The starting design was a 63-residue minibinder against a VWFD domain-containing protein from Oncorhynchus.

Target sequence: GILDCITVDGIQQCSNPCKIYTVLNDAWRSTNNHVGNKHCDRNVRWDGYYRMFIGNQSVSMPDKCVDSFKCGTQAPLWLAFPPPQQVDEIVQSAVCASFNGDCCWVQSQPIHVKACPGNYFVYKFVMPPGCYFAYCACKSQQQPQQQPPQQQQPRQHKPL

Starting design: GELKMDEDELEVLKKFYRTLGDSDLFIEFLRDGAAHDQGREVSDEEVEQLRRRIIREVEEEDQ

Computed backbone of the complex, before any changes:
């Protein structure tokens, strides 16, 4: 359906993740960012759906292999499955970590990816298997999908 | 004492060892991974104990 149900303090809350999502705005996640300061997505408490930004620009995960030591990490995570093709479609996407010339050196747990009206995706990120991985962000490589106009509001205040 | 490492993290460290061997880069990743897992810096002794464990376990698995 169009709702995402998450648990906050033991209470289930259901919302449309295209309307209510957590903003993930980390420029270091860029596929063009060679690692200097190593980042670890295993130390993040992932909860619900996220929309990725770099500054004011809406961005998405790459669906092509990313070189080692990019995205602010040693073994970048990228989507090894096509993104959803229809508005409101959710797919469970395979996630690969690239290292040392092997595009799927480690296969991470799959994540859910939802296509939203307005030509963006939201991601239900999960804890990767080690502290050498981070989810990559790529400035617009997505093709526009035909879809109705829809209002967009970042999740900025969520009751706990 | 031996560091109590998350088993998923250990499997990733073993894969680093299989890929990089007993190299300076492997040791760097081992220290970084241990520090993150423990939430603190780890000592040279802790790094060396973990290194020996990883090498021993990989060699046993490959027999």
């Amino acid at each position: 359906g169009i709702l995402d149900c998450i648990t906050v303090d033991g209470i289930q809350q259901c919302s449309n993740p295209c309307k209510i999502y957590t903003v993930l705005n980390d420029a270091w996640r860029s596929t063009n960012n060679h690692v200097g300061n190593k980042h670890c997505d295993r130390n993040v408490r992932w909860d619900g759906y996220y929309r990725m930004f770099i500054g004011n620009q809406s961005v998405s995960m790459p669906d092509k292999c990313v070189d080692s030591f990019k995205c602010g990490t040693q073994a970048p995570l990228w989507l090894a499955f096509p993104p959803p093709q229809q508005v409101d479609e959710i797919v469970q996407s395979a996630v690969c970590a690239s290292f040392n010339g092997d595009c799927c050196w480690v296969q991470s747990q799959p994540i859910h990816v939802k296509a939203c009206p307005g030509n963006y995706f939201v991601y239900k990120f999960v804890m990767p298997p080690g502290c050498y991985f981070a989810y990559c962000a790529c400035k617009s490589q997505q093709q526009p999908q035909q879809q109705p106009p829809q209002q967009q509001q970042p999740r900025q205040h969520k009751p706990l | 004492g031996e560091l109590k490492m998350d088993e998923d993290e250990l499997e990733v460290l073993k894969k680093f060892y299989r890929t990089l061997g007993d190299s300076d880069l492997f040791i760097e990743f081992l220290r970084d991974g241990a520090a993150h897992d423990q939430g603190r810096e780890v000592s040279d002794e802790e790094v060396e104990q973990l290194r020996r464990r990883i090498i021993r376990e990989v060699e046993e698995e490959d027999q």

The binder met the target mainly through two helices. The first lay along target Phe99, Trp105 and Tyr132, while the second reached target Lys38, Phe69 and Cys131. Binder Asp6 and Glu9 formed salt bridges with target Arg42, as did binder Glu28 and Asp32 with target Lys38.

All structures and effects on binding were computed predictions, not measurements. Each mutant was built on the baseline, the best design up to that point.

## Mutant 1

Leu13Tyr yielded a binder predicted to grip the target less firmly than the baseline. Leu13, in the first helix, had rested against target Tyr132, whereas tyrosine found no stable partner. Binder Val12 also lost contact with Tyr132, suggesting that the larger ring fitted poorly here.

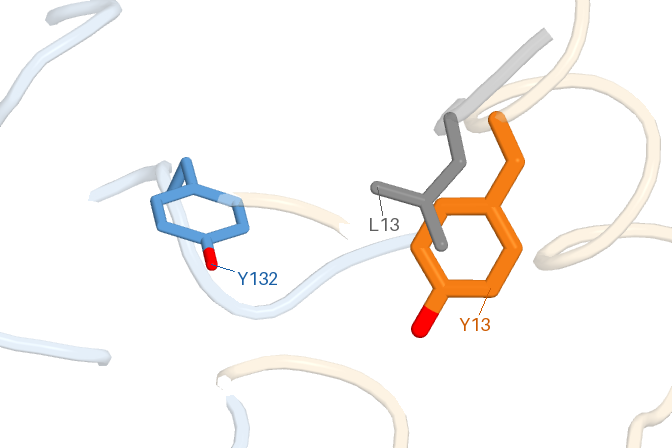
Leu13Tyr beside target Tyr132, with the old side chain gray, the new one orange and target residues blue. Here and below, any dashes link polar atoms that lie close in one sampled model; the text follows the consensus of the predictions, so the two can differ.

## Mutant 2

With Glu28Trp, binding was likely looser than in the baseline. The second helix lost a salt bridge to target Lys38, and the uncharged tryptophan only grazed target Gln74, apparently offering little in return.

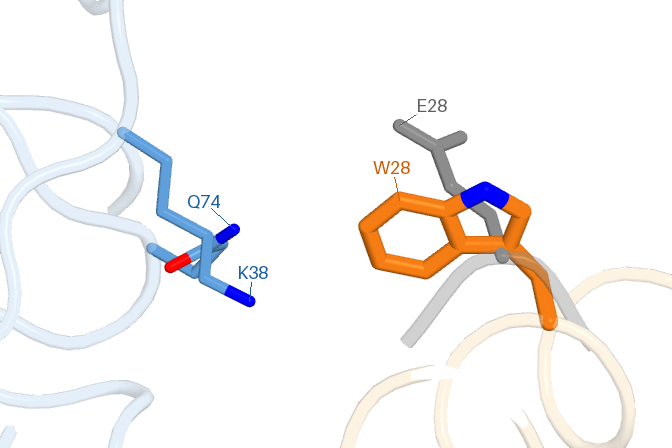
Glu28Trp with target Lys38 and Gln74.

## Mutant 3

Relative to the baseline, Asp8Lys + Glu9Ala + Lys15Arg + Glu28Ala was predicted to strongly disfavor complex formation. No reliable binding geometry emerged. Removing acidic partners of target Arg42 and Lys38 while adding positive charge near Arg42 may have contributed.

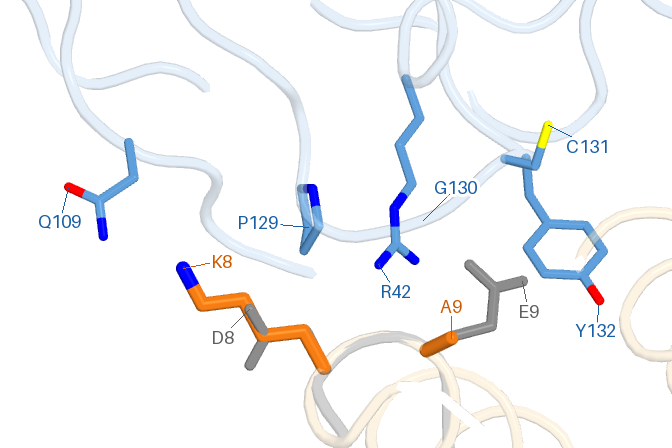
Glu9Ala and Asp8Lys with target Arg42, Pro129 and Tyr132.

## Mutant 4

Glu9Asn + Phe16Lys + Ser23Thr + Phe29Tyr gave a far weaker predicted grip, and the binder could not be placed with confidence. Phe16 had touched target Phe99, Trp105 and Tyr132. A charged lysine plausibly suited that aromatic patch poorly, although its effect was not isolated.

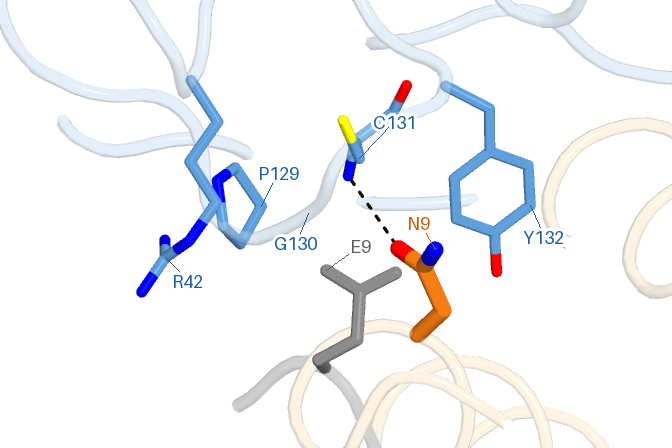
Glu9Asn with target Arg42, Cys131 and Tyr132.

## Mutant 5

Val12Tyr + Lys15Trp + Thr19Tyr + Asp32Gln likely bound far more loosely, and its position on the target was uncertain. Bulky rings along the first helix may have crowded the target surface around Trp105 and Tyr132. The charge pairing binder residue 32 with target Lys38 was also removed.

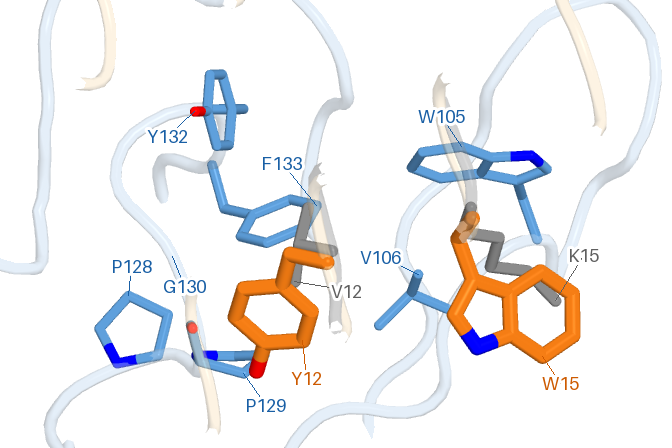
Val12Tyr and Lys15Trp, laid onto the baseline pose, with target Trp105, Tyr132 and Phe133.

## Mutant 6

Asp8Tyr appeared in the prediction to strongly disfavor association. Asp8, early in the first helix, had only brushed target Arg42 and Pro129, and tyrosine merely brushed Pro129. These marginal contacts did not explain so large an effect.

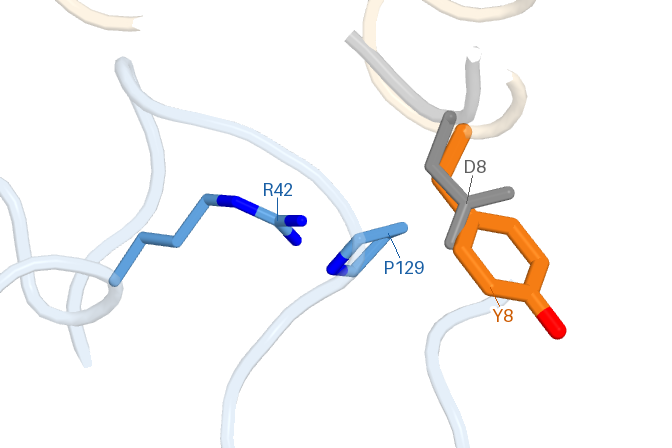
Asp8Tyr with target Arg42 and Pro129.

## Mutant 7

Phe16Leu + Glu28Asp + Phe29Glu + Asp32Gln produced a binder expected to hold the target less firmly. Leu16 retained target Phe99 and Trp105 but not Tyr132. Binder residues 28 and 32 lost their salt bridges to target Lys38. Glu29 formed one instead and hydrogen-bonded to target Gln74, but gave up hydrophobic contact with target Phe69 and Phe99, possibly a poor exchange.

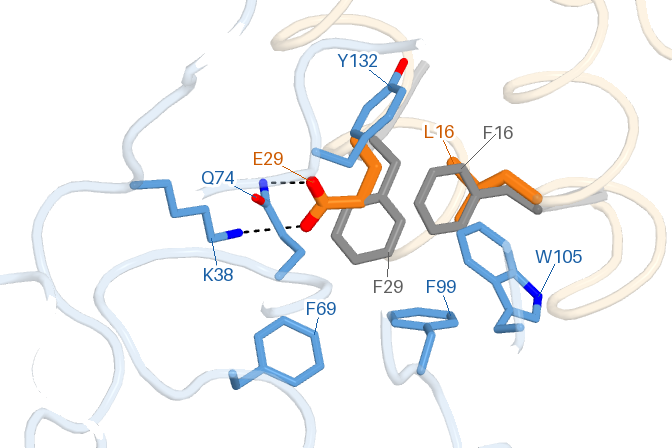
Phe29Glu and Phe16Leu with target Lys38, Gln74, Phe99 and Trp105.

## Mutant 8

For Asp8Ser + Glu9Ala + Val12Leu + Phe29Trp, modelled binding was far looser, and the binder shifted. Ser8 and Ala9 made no lasting contact, and binder Asp6 separated from target Arg42. Leu12 kept only target Phe133, while Trp29 traded target Phe69 for Tyr132. The first helix seemed to have lost anchorage, though no single change could be blamed.

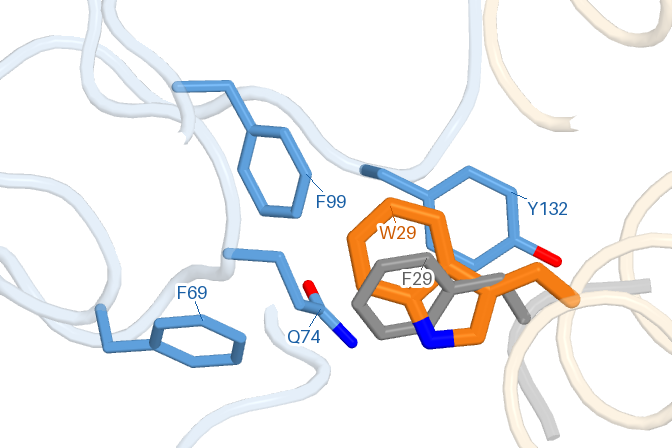
Phe29Trp with target Phe69, Gln74, Phe99 and Tyr132.

## Mutant 9

Glu9Arg was predicted to strongly disfavor the complex. Glu9 had paired with target Arg42 and hydrogen-bonded to target Tyr132 and the Cys131 backbone. Arginine lost these interactions and brought a positive charge close to Arg42, making repulsion a likely cause.

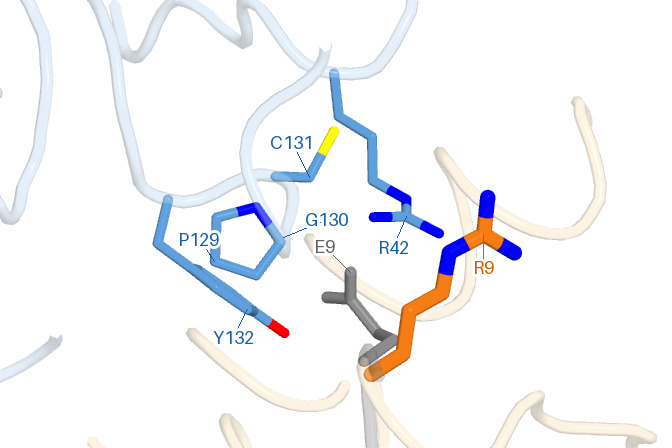
Glu9Arg with target Arg42, Cys131 and Tyr132.

## Mutant 10

Glu9Tyr + Leu13Ala + Leu20Gly + Glu28Tyr yielded a much weaker predicted hold, with no dependable model of the complex. The changes trimmed leucines that had touched target Tyr132 and Phe99 and removed acids facing target Arg42 and Lys38. Glycine may also have destabilized the first helix.

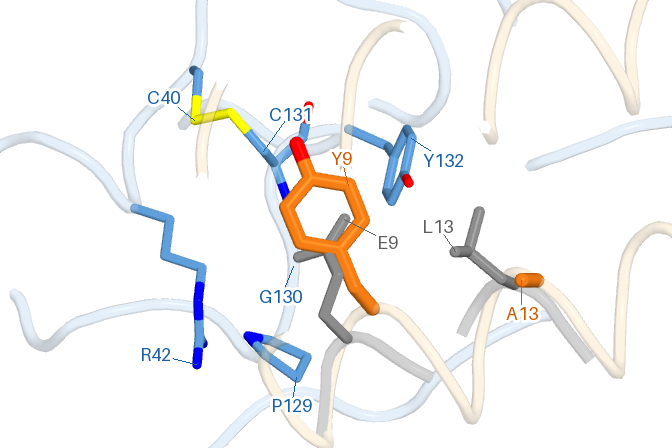
Glu9Tyr and Leu13Ala, laid onto the baseline pose, with target Arg42 and Tyr132.

## Mutant 11

With Phe16Leu alone, binding was likely tighter than in the baseline. Leucine kept only target Trp105 from the aromatic patch. Meanwhile, binder Phe29 gained target Tyr132, and binder His36 moved its hydrogen bond from target Asn43 to the Lys38 backbone. The smaller side chain may have let the second helix settle more favorably. This mutant became the baseline.

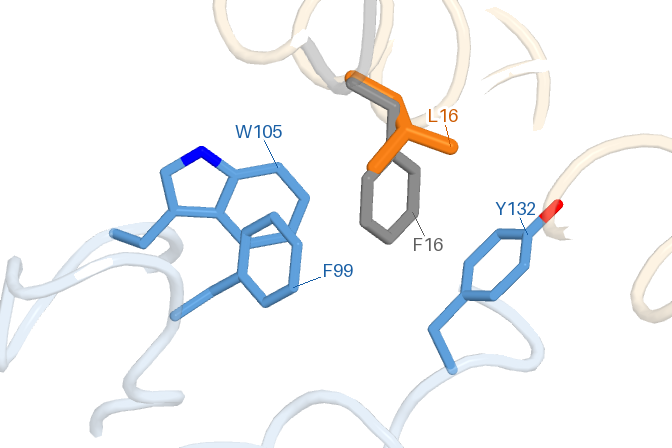
Phe16Leu with target Phe99, Trp105 and Tyr132.

## Mutant 12

Lys15Gln + Asp37Glu was computed to strongly disfavor complex formation. Gln15 still touched target Trp105 but lost the lysine's hydrogen bond to its backbone and the contact with target Val106. Binder residue 37 remained peripheral, pointing tentatively to position 15 as the cause.

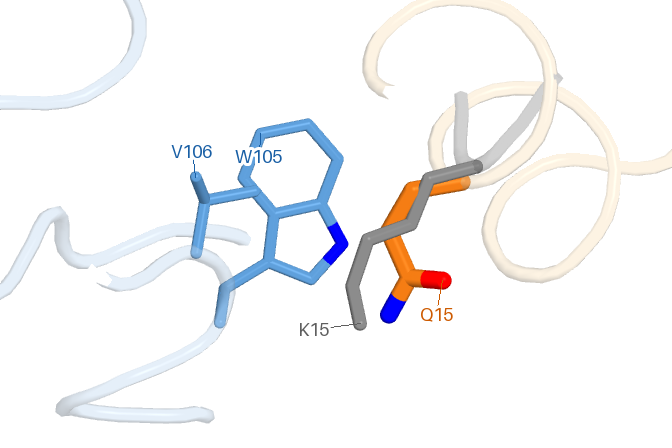
Lys15Gln with target Trp105 and Val106.

## Mutant 13

Leu13Val + Lys15Leu + Leu16Phe + Glu28Leu gave a binder expected to grip far less firmly. Val13 kept target Tyr132, and Phe16 regained its original aromatic contacts. However, Leu15 could not hydrogen-bond to the target Trp105 backbone, and binder residues 28 and 32 both lost their salt bridges to target Lys38. These polar losses may have compounded the reversal at position 16.

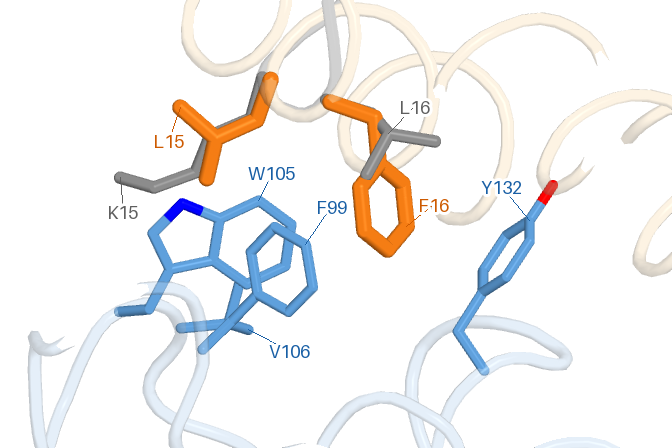
Leu16Phe and Lys15Leu with target Phe99, Trp105, Val106 and Tyr132.

## Mutant 14

Glu9Gln likely bound on par with the baseline and was not retained. In this baseline, Glu9 only skimmed target Arg42, Pro129 and Gly130. The similarly sized glutamine lay against Arg42, suggesting that a negative charge was dispensable here.

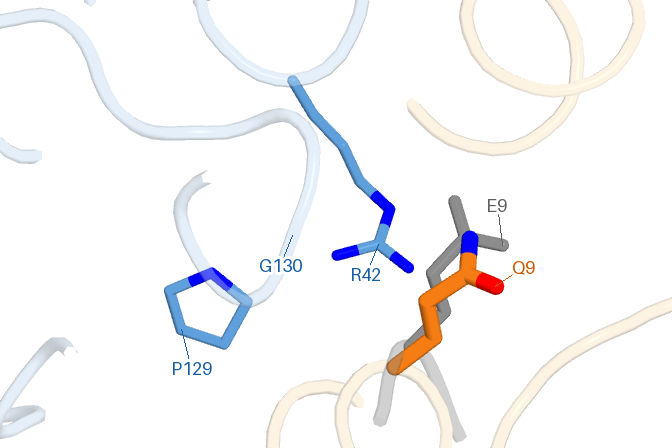
Glu9Gln with target Arg42, Pro129 and Gly130.

## Mutant 15

Relative to the baseline, Phe29Leu + Asp32Glu was predicted to favor complex formation. Leu29 released target Phe69 and Gln74 but kept Phe99 and a backbone hydrogen bond to Tyr132. The longer Glu32 hydrogen-bonded to target Asn37 and Gln74, and binder Leu16 regained target Phe99. Although both salt bridges to target Lys38 disappeared, the pair apparently fitted better, and both changes were carried forward.

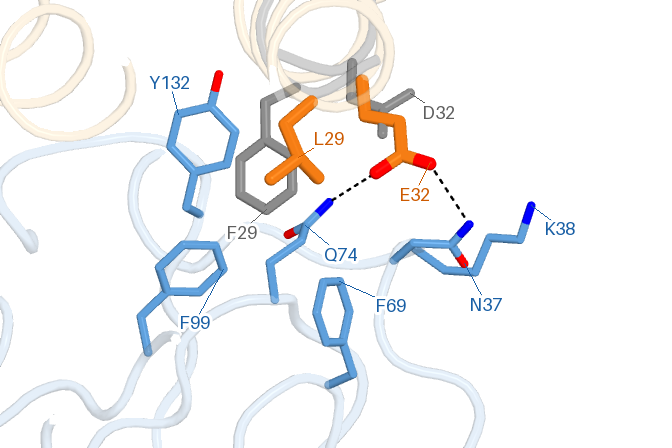
Phe29Leu and Asp32Glu with target Asn37, Lys38, Gln74 and Phe99.

## Mutant 16

Lys15Val + Glu32His + Gly33Phe + His36Gln yielded a far weaker predicted grip and no trustworthy placement. The changes removed side chains that had hydrogen-bonded to target Trp105, Asn37 and Gln74. Phenylalanine may also have lacked room where Gly33 had sat near target Cys131 and Tyr132.

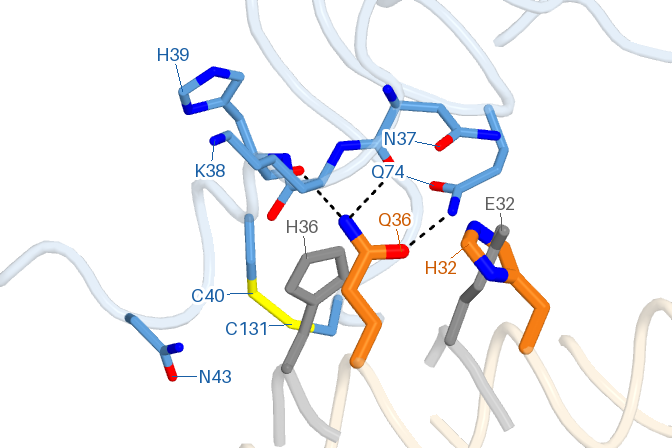
His36Gln and Glu32His with target Asn37, Lys38, Cys40 and Gln74.

## Mutant 17

With Glu9Gln + Leu25Gln + His36Met + Arg52Lys, binding was likely tighter than in the baseline. Met36 lost the histidine's hydrogen bond to the target Asn37 backbone but retained target Lys38, Cys40 and Cys131, a surface that plausibly suited a flexible, nonpolar side chain. Gln9 stayed against target Arg42 without the salt bridge Glu9 had made in this baseline. Gln25 lightly touched target Phe69 and Phe99, and Lys52, in the third helix, made no stable contact. No change could be credited alone, and all were kept.

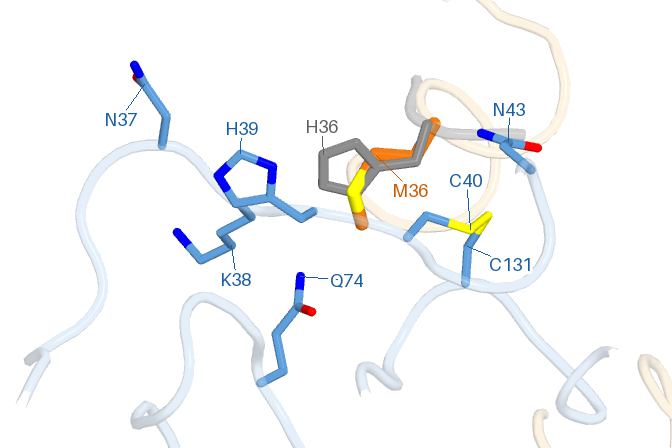
His36Met with target Asn37, Lys38, Cys40 and Cys131.

## Final design and target preferences

Mutant 17 was the best design overall, with a confidently modelled interface and far stronger predicted binding than the start. It carried Glu9Gln + Phe16Leu + Leu25Gln + Phe29Leu + Asp32Glu + His36Met + Arg52Lys.

Final sequence: GELKMDEDQLEVLKKLYRTLGDSDQFIELLREGAAMDQGREVSDEEVEQLRKRIIREVEEEDQ

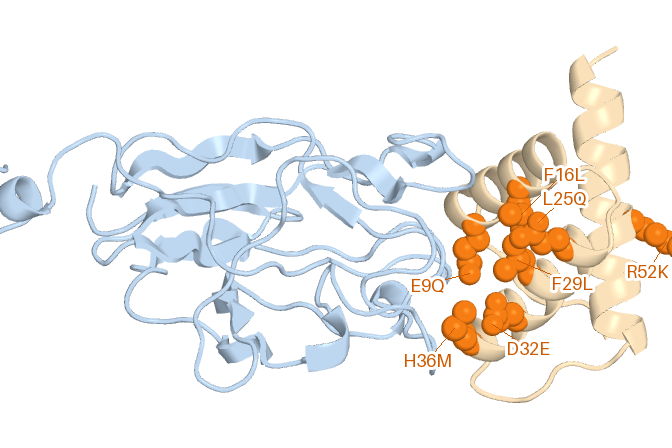
The final complex, with the target pale blue, the binder pale orange and side chains differing from the start as orange spheres.

The predictions favored medium-sized aliphatic side chains against the target's aromatic surface of Phe99, Trp105, Tyr132 and Phe133. Binder Val12, Leu13, Leu16, Leu20 and Leu29 supplied these, and Met36 covered target Cys40 and Cys131. Leucine outperformed phenylalanine at position 16 alone, and at position 29 when accompanied by Glu32.

Around that core, the preferred design used binder Lys15 and Thr19 to hydrogen-bond to target Trp105, Asp6 to pair with target Arg42, and Glu32 to engage target Gln74 and, in the final model, Lys38. Position 9 accepted glutamate or glutamine.

The predictions argued against positive charge at binder position 9, tyrosine at 8 or 13, and tryptophan at 28. Replacing Lys15 or removing the acid at 32 also accompanied weaker predicted binding every time, although always alongside other changes.